Side-chain changes in a minibinder against a cytochrome b5 heme-binding domain-containing protein

Target sequence: MSEKSYTAAEVAAHNTEGDCWVIIGDDVYDVTEFLPDHPGGKKAILLFAGKDATEEFDMLHERRVIKKYAPKAHLGKLAKFYITSCINFDYIRLVFKFVSNVGVHRKSA

Starting binder sequence: SMAEYYGRAEYMAYLFIDELMDIIDGDYTEGDLERFFDDARRQVSPRQVRALERLRDRYIAEKRANQ

The predicted pose of the binder on its target:
Amino acid sequence: MSEKSYTAAEVAAHNTEGDCWVIIGDDVYDVTEFLPDHPGGKKAILLFAGKDATEEFDMLHERRVIKKYAPKAHLGKLAKFYITSCINFDYIRLVFKFVSNVGVHRKSA
Amino acid sequence: SMAEYYGRAEYMAYLFIDELMDIIDGDYTEGDLERFFDDARRQVSPRQVRALERLRDRYIAEKRANQ
Repeated sequence: MSEKSYTAAEVAAHNTEGDCWVIIGDDVYDVTEFLPDHPGGKKAILLFAGKDATEEFDMLHERRVIKKYAPKAHLGKLAKFYITSCINFDYIRLVFKFVSNVGVHRKSA
Repeated sequence: SMAEYYGRAEYMAYLFIDELMDIIDGDYTEGDLERFFDDARRQVSPRQVRALERLRDRYIAEKRANQ
């Protein structure tokens, strides 16, 4: 069985108390059913509903606590976009060329 | 006790997170937050205090956005 991948955009859609996903590291978690049981309260987790909580999580927890207290929460991996691939590279090149021309004209007046 | 089961420092951080959110949801003063952070600094690590400060700023901003 292959492990599922989720994009950041997919995760962002799950941003309510009744449907709450978070990103911790490279992993995506559905913490909806865990919210009432979180010892630090649900409000703190809901700040990161649909978002990346890695830094704040790691400052306050060890990663292994997820398996101990929310063992069924893991959904899969955060997918990497390929937006910095050939398409984005061509777009960046075109934008850079345009900005360079505009910048030169404005500076020289 | 729960502190013995979860480790004392981790348990204290959880209690401080919950208390912080309750304070901000109420009619808090700057003095209330000052006393909260003075207490937290005595009981949790500097890294955990920085995390609480980030949570404070985010939660206050979230409340303002929802009003």

The target site has a loop running from His38 to Gly41, a nonpolar patch around Leu47, Phe48, Met59 and Leu60, and polar groups including Lys43, Glu55, Glu56 and His61. The 67-residue binder meets it with helices 1 and 3. All structures and binding outcomes here come from computation, and none has been measured.

Mutations are always in the binder. Each mutant is compared with the baseline, the best design so far, which at first is the starting sequence.

1. Problem: What does R58N do in helix 3? Solution: The mutant is predicted to bind worse. Arg58 lies against target Leu47 and Phe48 and forms a salt bridge with target Glu56. Short, neutral asparagine probably covers that nonpolar surface poorly, though the mutant cannot be placed reliably.

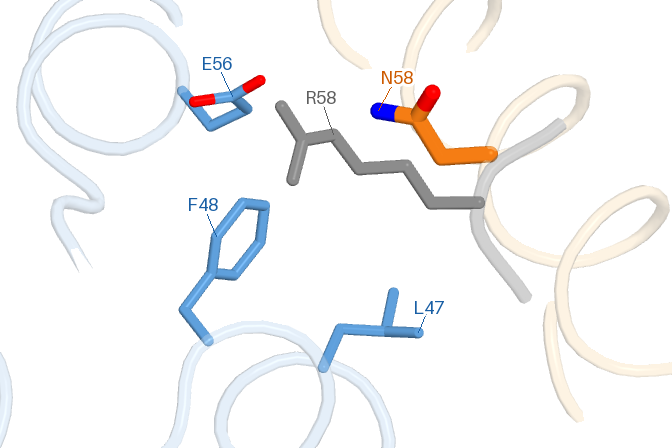
R58N, with the old side chain in gray, the new in orange, and target Leu47, Phe48 and Glu56 in blue. Throughout, dashed lines are the polar contacts of just the one model drawn; the text goes by what most predictions agree on, which may be fewer bonds.

2. Problem: How does the neighbouring Y59Q fare? Solution: It comes out behind in the prediction. Tyr59 rests on target Lys43 and Leu47. Its ring may help seat this baseline, but the mutant's position is too uncertain to tell.

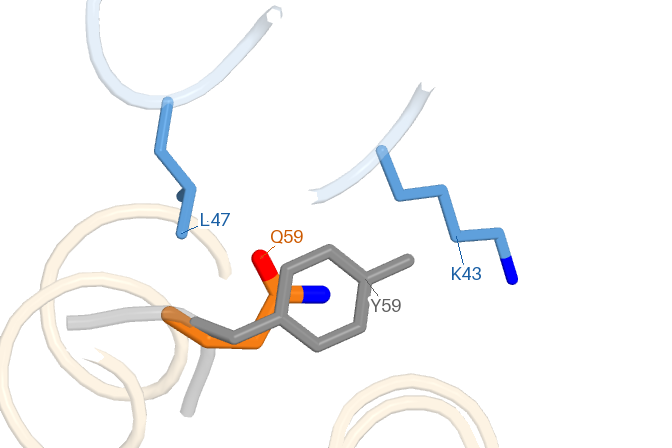
Y59Q beside target Lys43 and Leu47.

3. Problem: What follows when Y6F removes a hydroxyl in helix 1? Solution: Predicted binding hardly changes, and the baseline stays. Phe6 keeps the contact with target Tyr69 and adds target Pro39, suggesting that the hydroxyl matters little.

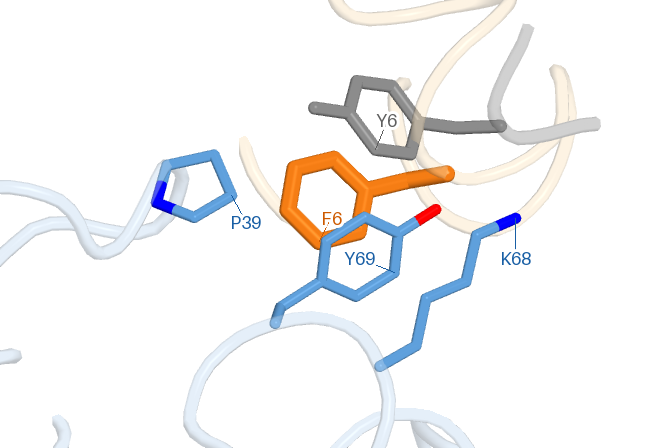
Y6F with target Pro39, Lys68 and Tyr69.

4. Problem: What about E10F+D18Q in helix 1? Solution: The pair is predicted to bind worse. In the baseline, Glu10 grazes target Val65 and Asp18 meets target Gly40. The mutant has no dependable placement, and neither mutation can be blamed alone.

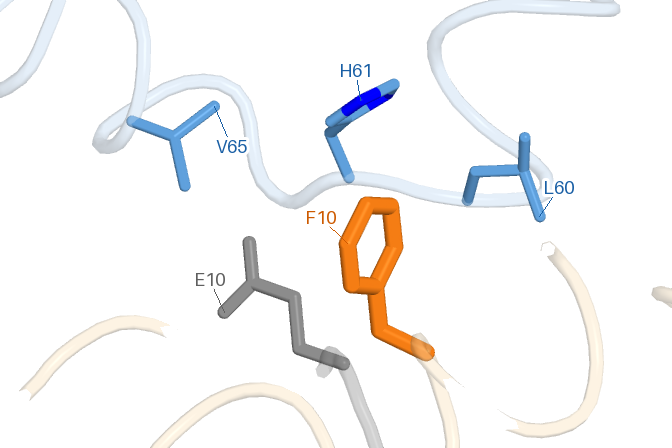
E10F near target Leu60, His61 and Val65.

5. Problem: Y14D trades a ring for a small acid in helix 1; what happens? Solution: The mutant comes out far ahead in the prediction and becomes the baseline. Tyr14 leans on target Pro39 and His61, whereas Asp14 fits against target Pro39 and Gly40 and hydrogen-bonds to that histidine. Binder Tyr11 also reaches target Pro39, and binder Gln48 bonds to the backbone of target Leu60. A short hydrogen-bond acceptor seems to let both helices settle.

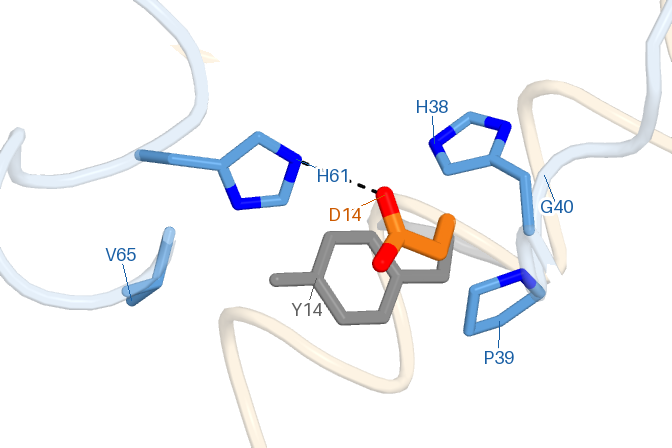
Y14D among target His38, Pro39, Gly40, His61 and Val65.

6. Problem: How does R47K in helix 3 compare? Solution: The prediction is about level, so Arg47 stays. Both side chains lie against target Met59, and their long, flexible stems plausibly do the same job.

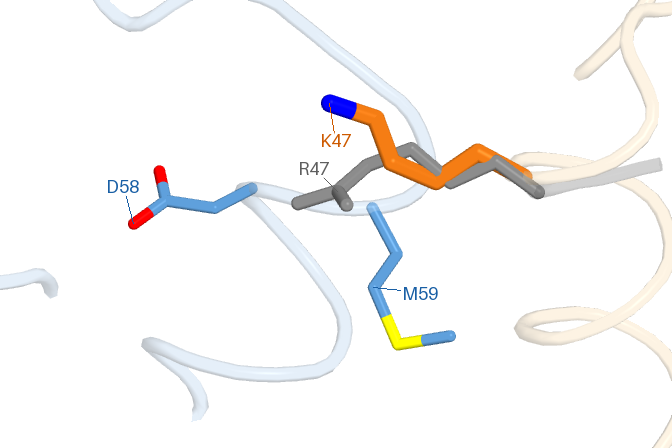
R47K beside target Asp58 and Met59.

7. Problem: What is the effect of I17P in helix 1? Solution: This mutant is predicted to bind far worse. Ile17 touches target Gly40 and Leu60, while the mutant finds no trustworthy position. Proline lacks a backbone amide hydrogen, so it probably disrupts the helix as well as the packing.

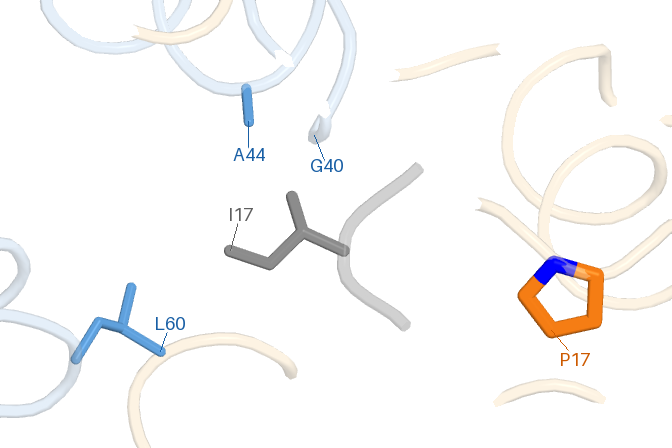
I17P laid onto the earlier design's pose, with target Gly40, Ala44 and Leu60.

8. Problem: Where does M2W+L55Y rank? Solution: It falls behind in the prediction. In helix 1, Trp2 keeps methionine's contacts with target Pro39 and Tyr69 and adds target Phe34 and Asp37. In helix 3, Leu55 touches target Phe48, while Tyr55 also reaches target Ala44, Leu47, Glu56 and Leu60. These wider contacts do not explain the loss.

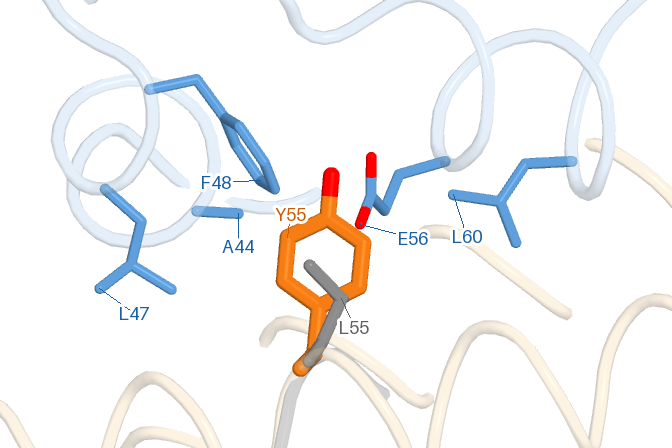
L55Y among target Ala44, Leu47, Phe48, Glu56 and Leu60.

9. Problem: What does D14L+L55V do? Solution: It is predicted to bind worse. Leu14 touches target Pro39 and His61 but cannot make aspartate's hydrogen bond. Val55 leaves target Phe48 and only brushes target Leu47. Binder Gln48 loses its backbone bond, and binder Tyr59 leaves target Lys43. Either mutation could be responsible.

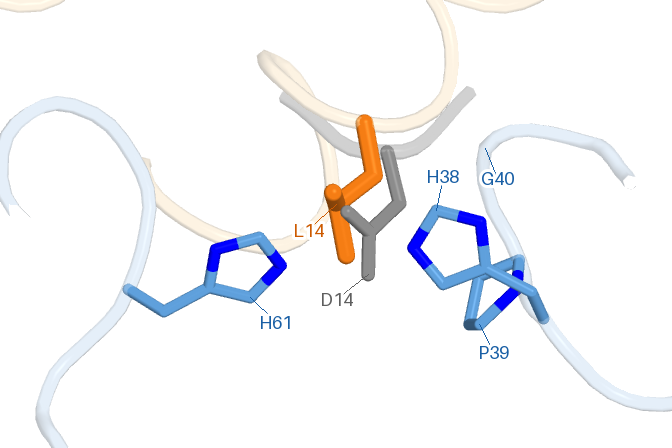
D14L with target His38, Pro39, Gly40 and His61.

10. Problem: And D14V+A51W? Solution: The prediction puts it far behind, with no reliable placement. Valine cannot replace Asp14's bond to target His61, and tryptophan may crowd target Met59 and Leu60, where Ala51 of helix 3 sits. The effects cannot be separated.

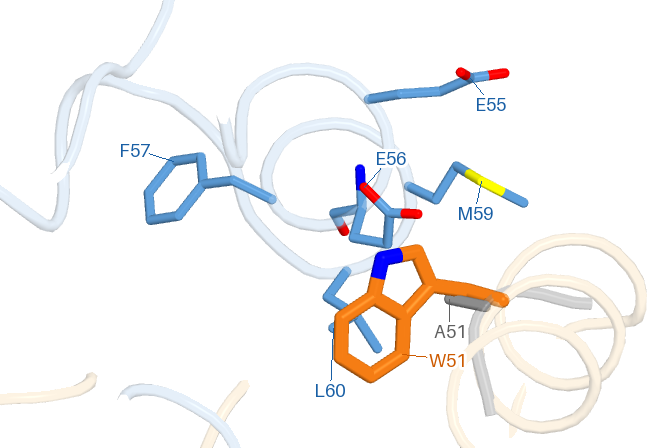
A51W laid onto the earlier design's pose, with target Glu55, Glu56, Phe57, Met59 and Leu60.

11. Problem: How does R58L fare? Solution: Predicted binding is much the same, and Arg58 stays. In this baseline arginine rests on target Phe48, as leucine does; binder Glu10 also gains a hydrogen bond to target His61. Taken with R58N, this suggests that nonpolar reach matters more here than charge.

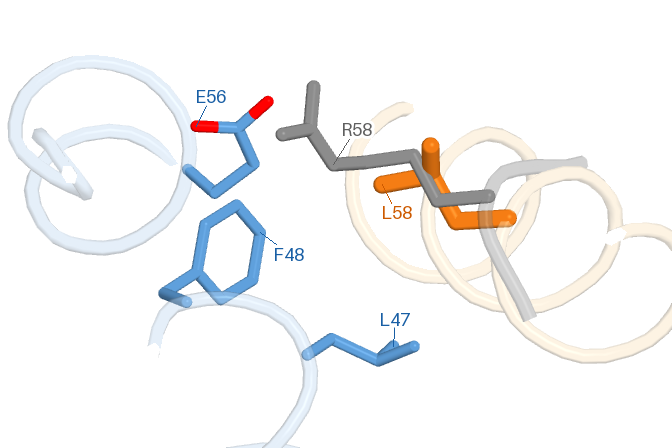
R58L beside target Leu47, Phe48 and Glu56.

12. Problem: What comes of R47Y? Solution: The mutant is predicted to bind worse. Arg47 lies along target Met59, which Tyr47 scarcely reaches. A rigid ring apparently follows this surface less well than arginine or lysine.

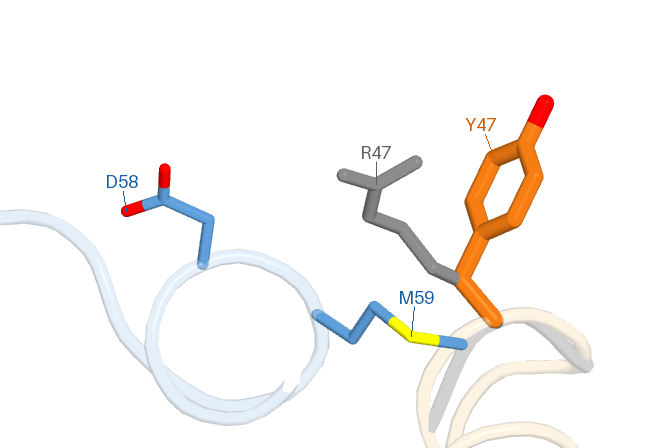
R47Y near target Asp58 and Met59.

13. Problem: How does R47H+R54F in helix 3 compare? Solution: It comes out behind in the prediction. His47 only skims target Met59. Arg54 touches that methionine and forms salt bridges with target Glu55 and Glu56, whereas Phe54 merely rests on the latter. Lost packing and lost charge pairing may both contribute.

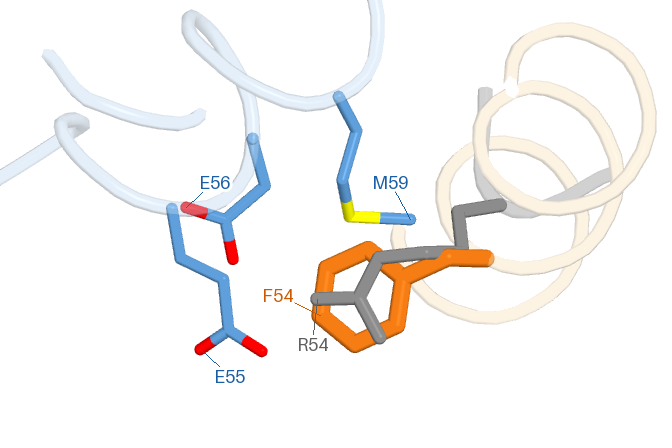
R54F with target Glu55, Glu56 and Met59.

14. Problem: What does R50M do in helix 3? Solution: The prediction barely moves, and the baseline stands. Met50 makes fuller contact with target Met59 than Arg50 does, without evident benefit.

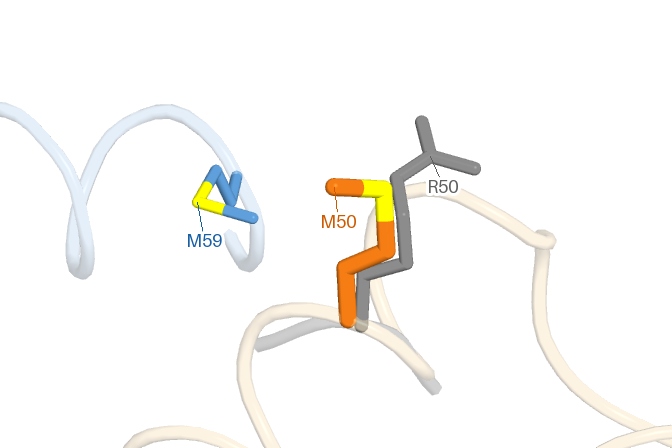
R50M beside target Met59.

15. Problem: What happens when A51G removes a methyl group? Solution: The mutant is predicted to bind better and becomes the baseline. Ala51 presses on target Met59 and Leu60, which Gly51 hardly touches. Binder Leu52 and Leu55 now reach target Leu60, and binder Glu10 bonds to target His61, though binder Tyr11 leaves target Pro39. Glycine usually costs helix stability, but here it may let its neighbours approach more closely.

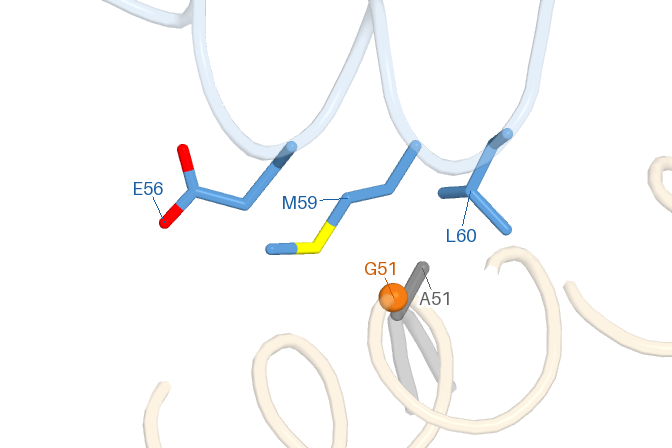
A51G with target Glu56, Met59 and Leu60.

16. Problem: Where does R54H+Y59Q land? Solution: It roughly ties in the prediction and is not kept. His54 retains arginine's packing, with a hydrogen bond to target Glu56 replacing the salt bridges. Gln59 keeps target Leu47 but loses target Lys43. Binder Tyr11 regains target Pro39, and binder Asp14 bonds to target His38. The earlier cost of Y59Q may therefore depend on its surroundings.

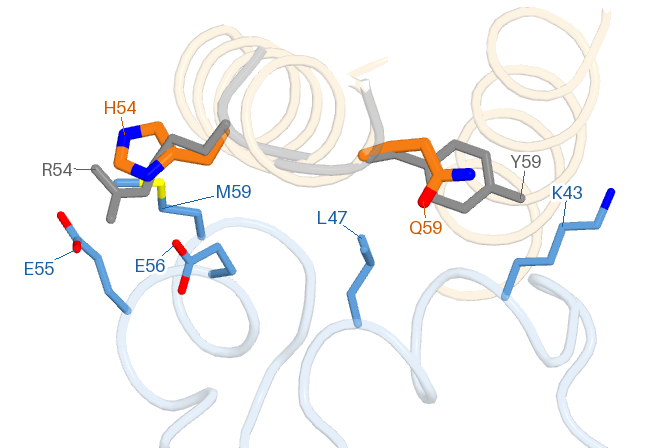
R54H+Y59Q with target Lys43, Leu47, Glu55, Glu56 and Met59.

17. Problem: What about M2E+D25Y in helix 1? Solution: The pair is predicted to bind far worse. Met2 touches target Tyr69, but Glu2 has no lasting contact. Tyr25 still meets target Lys43 but lacks aspartate's salt bridge, and binder Asp22 and Tyr59 also lose their hold on that lysine. New contacts with target His38, Pro39 and Ala44 do not compensate. Lost charge pairing is a plausible cause, though neither mutation is tested alone.

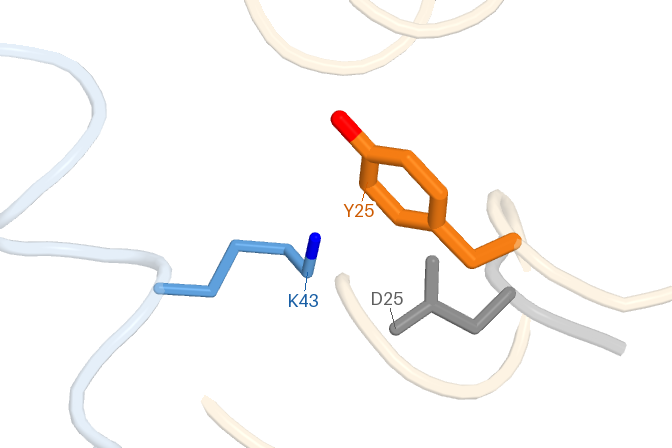
D25Y beside target Lys43.

18. Problem: What is the effect of E10Q+D18K? Solution: The mutant comes out ahead in the prediction and becomes the baseline. Gln10 keeps glutamate's hydrogen bonds to target His61 and the backbone of target Glu62, without placing a negative charge beside that acid. Lys18 touches target Gly40 as Asp18 does. Binder Tyr11 returns to target Pro39, and binder Asp14 bonds to target His38. Reduced repulsion may explain the gain, but the credit belongs to the pair.

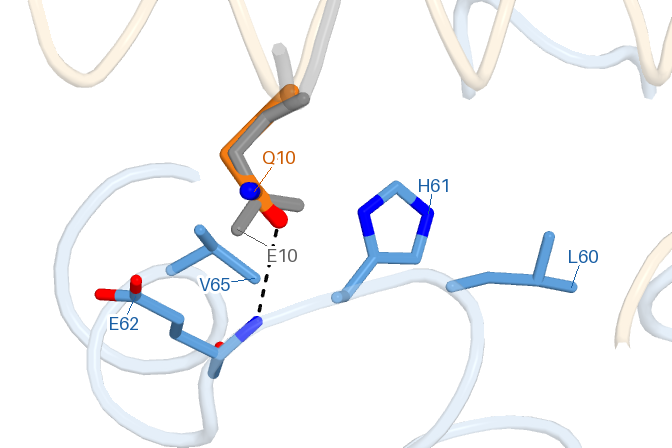
E10Q with target Leu60, His61, Glu62 and Val65.

The best design overall carries E10Q+Y14D+D18K+A51G. It is predicted to bind far better than the start, with a confidently modelled interface.

Final sequence: SMAEYYGRAQYMADLFIKELMDIIDGDYTEGDLERFFDDARRQVSPRQVRGLERLRDRYIAEKRANQ

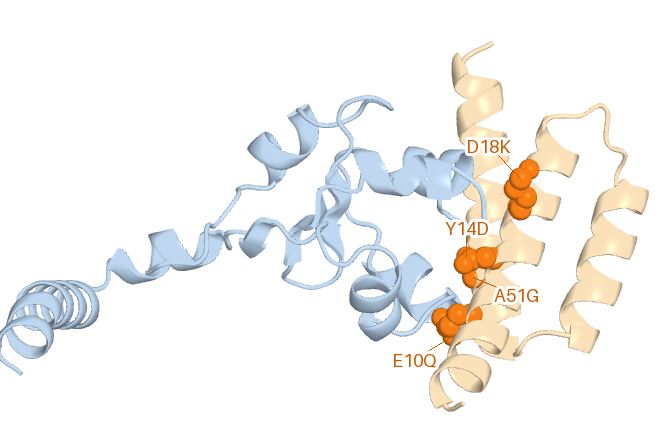
The whole final complex, with the target pale blue, the binder pale orange and the side chains that differ from the start as orange spheres.

What does this target want from a binder? On helix 1, the predictions favor a short hydrogen-bond acceptor, Asp14, facing target His38 and His61. They also favor nonpolar Ile17 against target Gly40 and Leu60, neutral Gln10 together with Lys18, and probably an acid at position 25 for target Lys43.

On helix 3, they favor minimal bulk at position 51, with Leu52 and Leu55 covering target Leu60. A long, flexible side chain suits position 47 beside target Met59. Position 54 appears to need a polar partner for target Glu56, and position 58 enough nonpolar length to meet target Phe48. Tyrosine, against target Lys43 and Leu47, is the safer choice at 59.

The predictions disfavor proline at binder position 17, tyrosine at 47 and asparagine at 58. Nonpolar residues at 14 and large rings at 25, 51 or 55 also fare poorly, although only in combined mutants. Touching more of the target does not by itself improve predicted binding.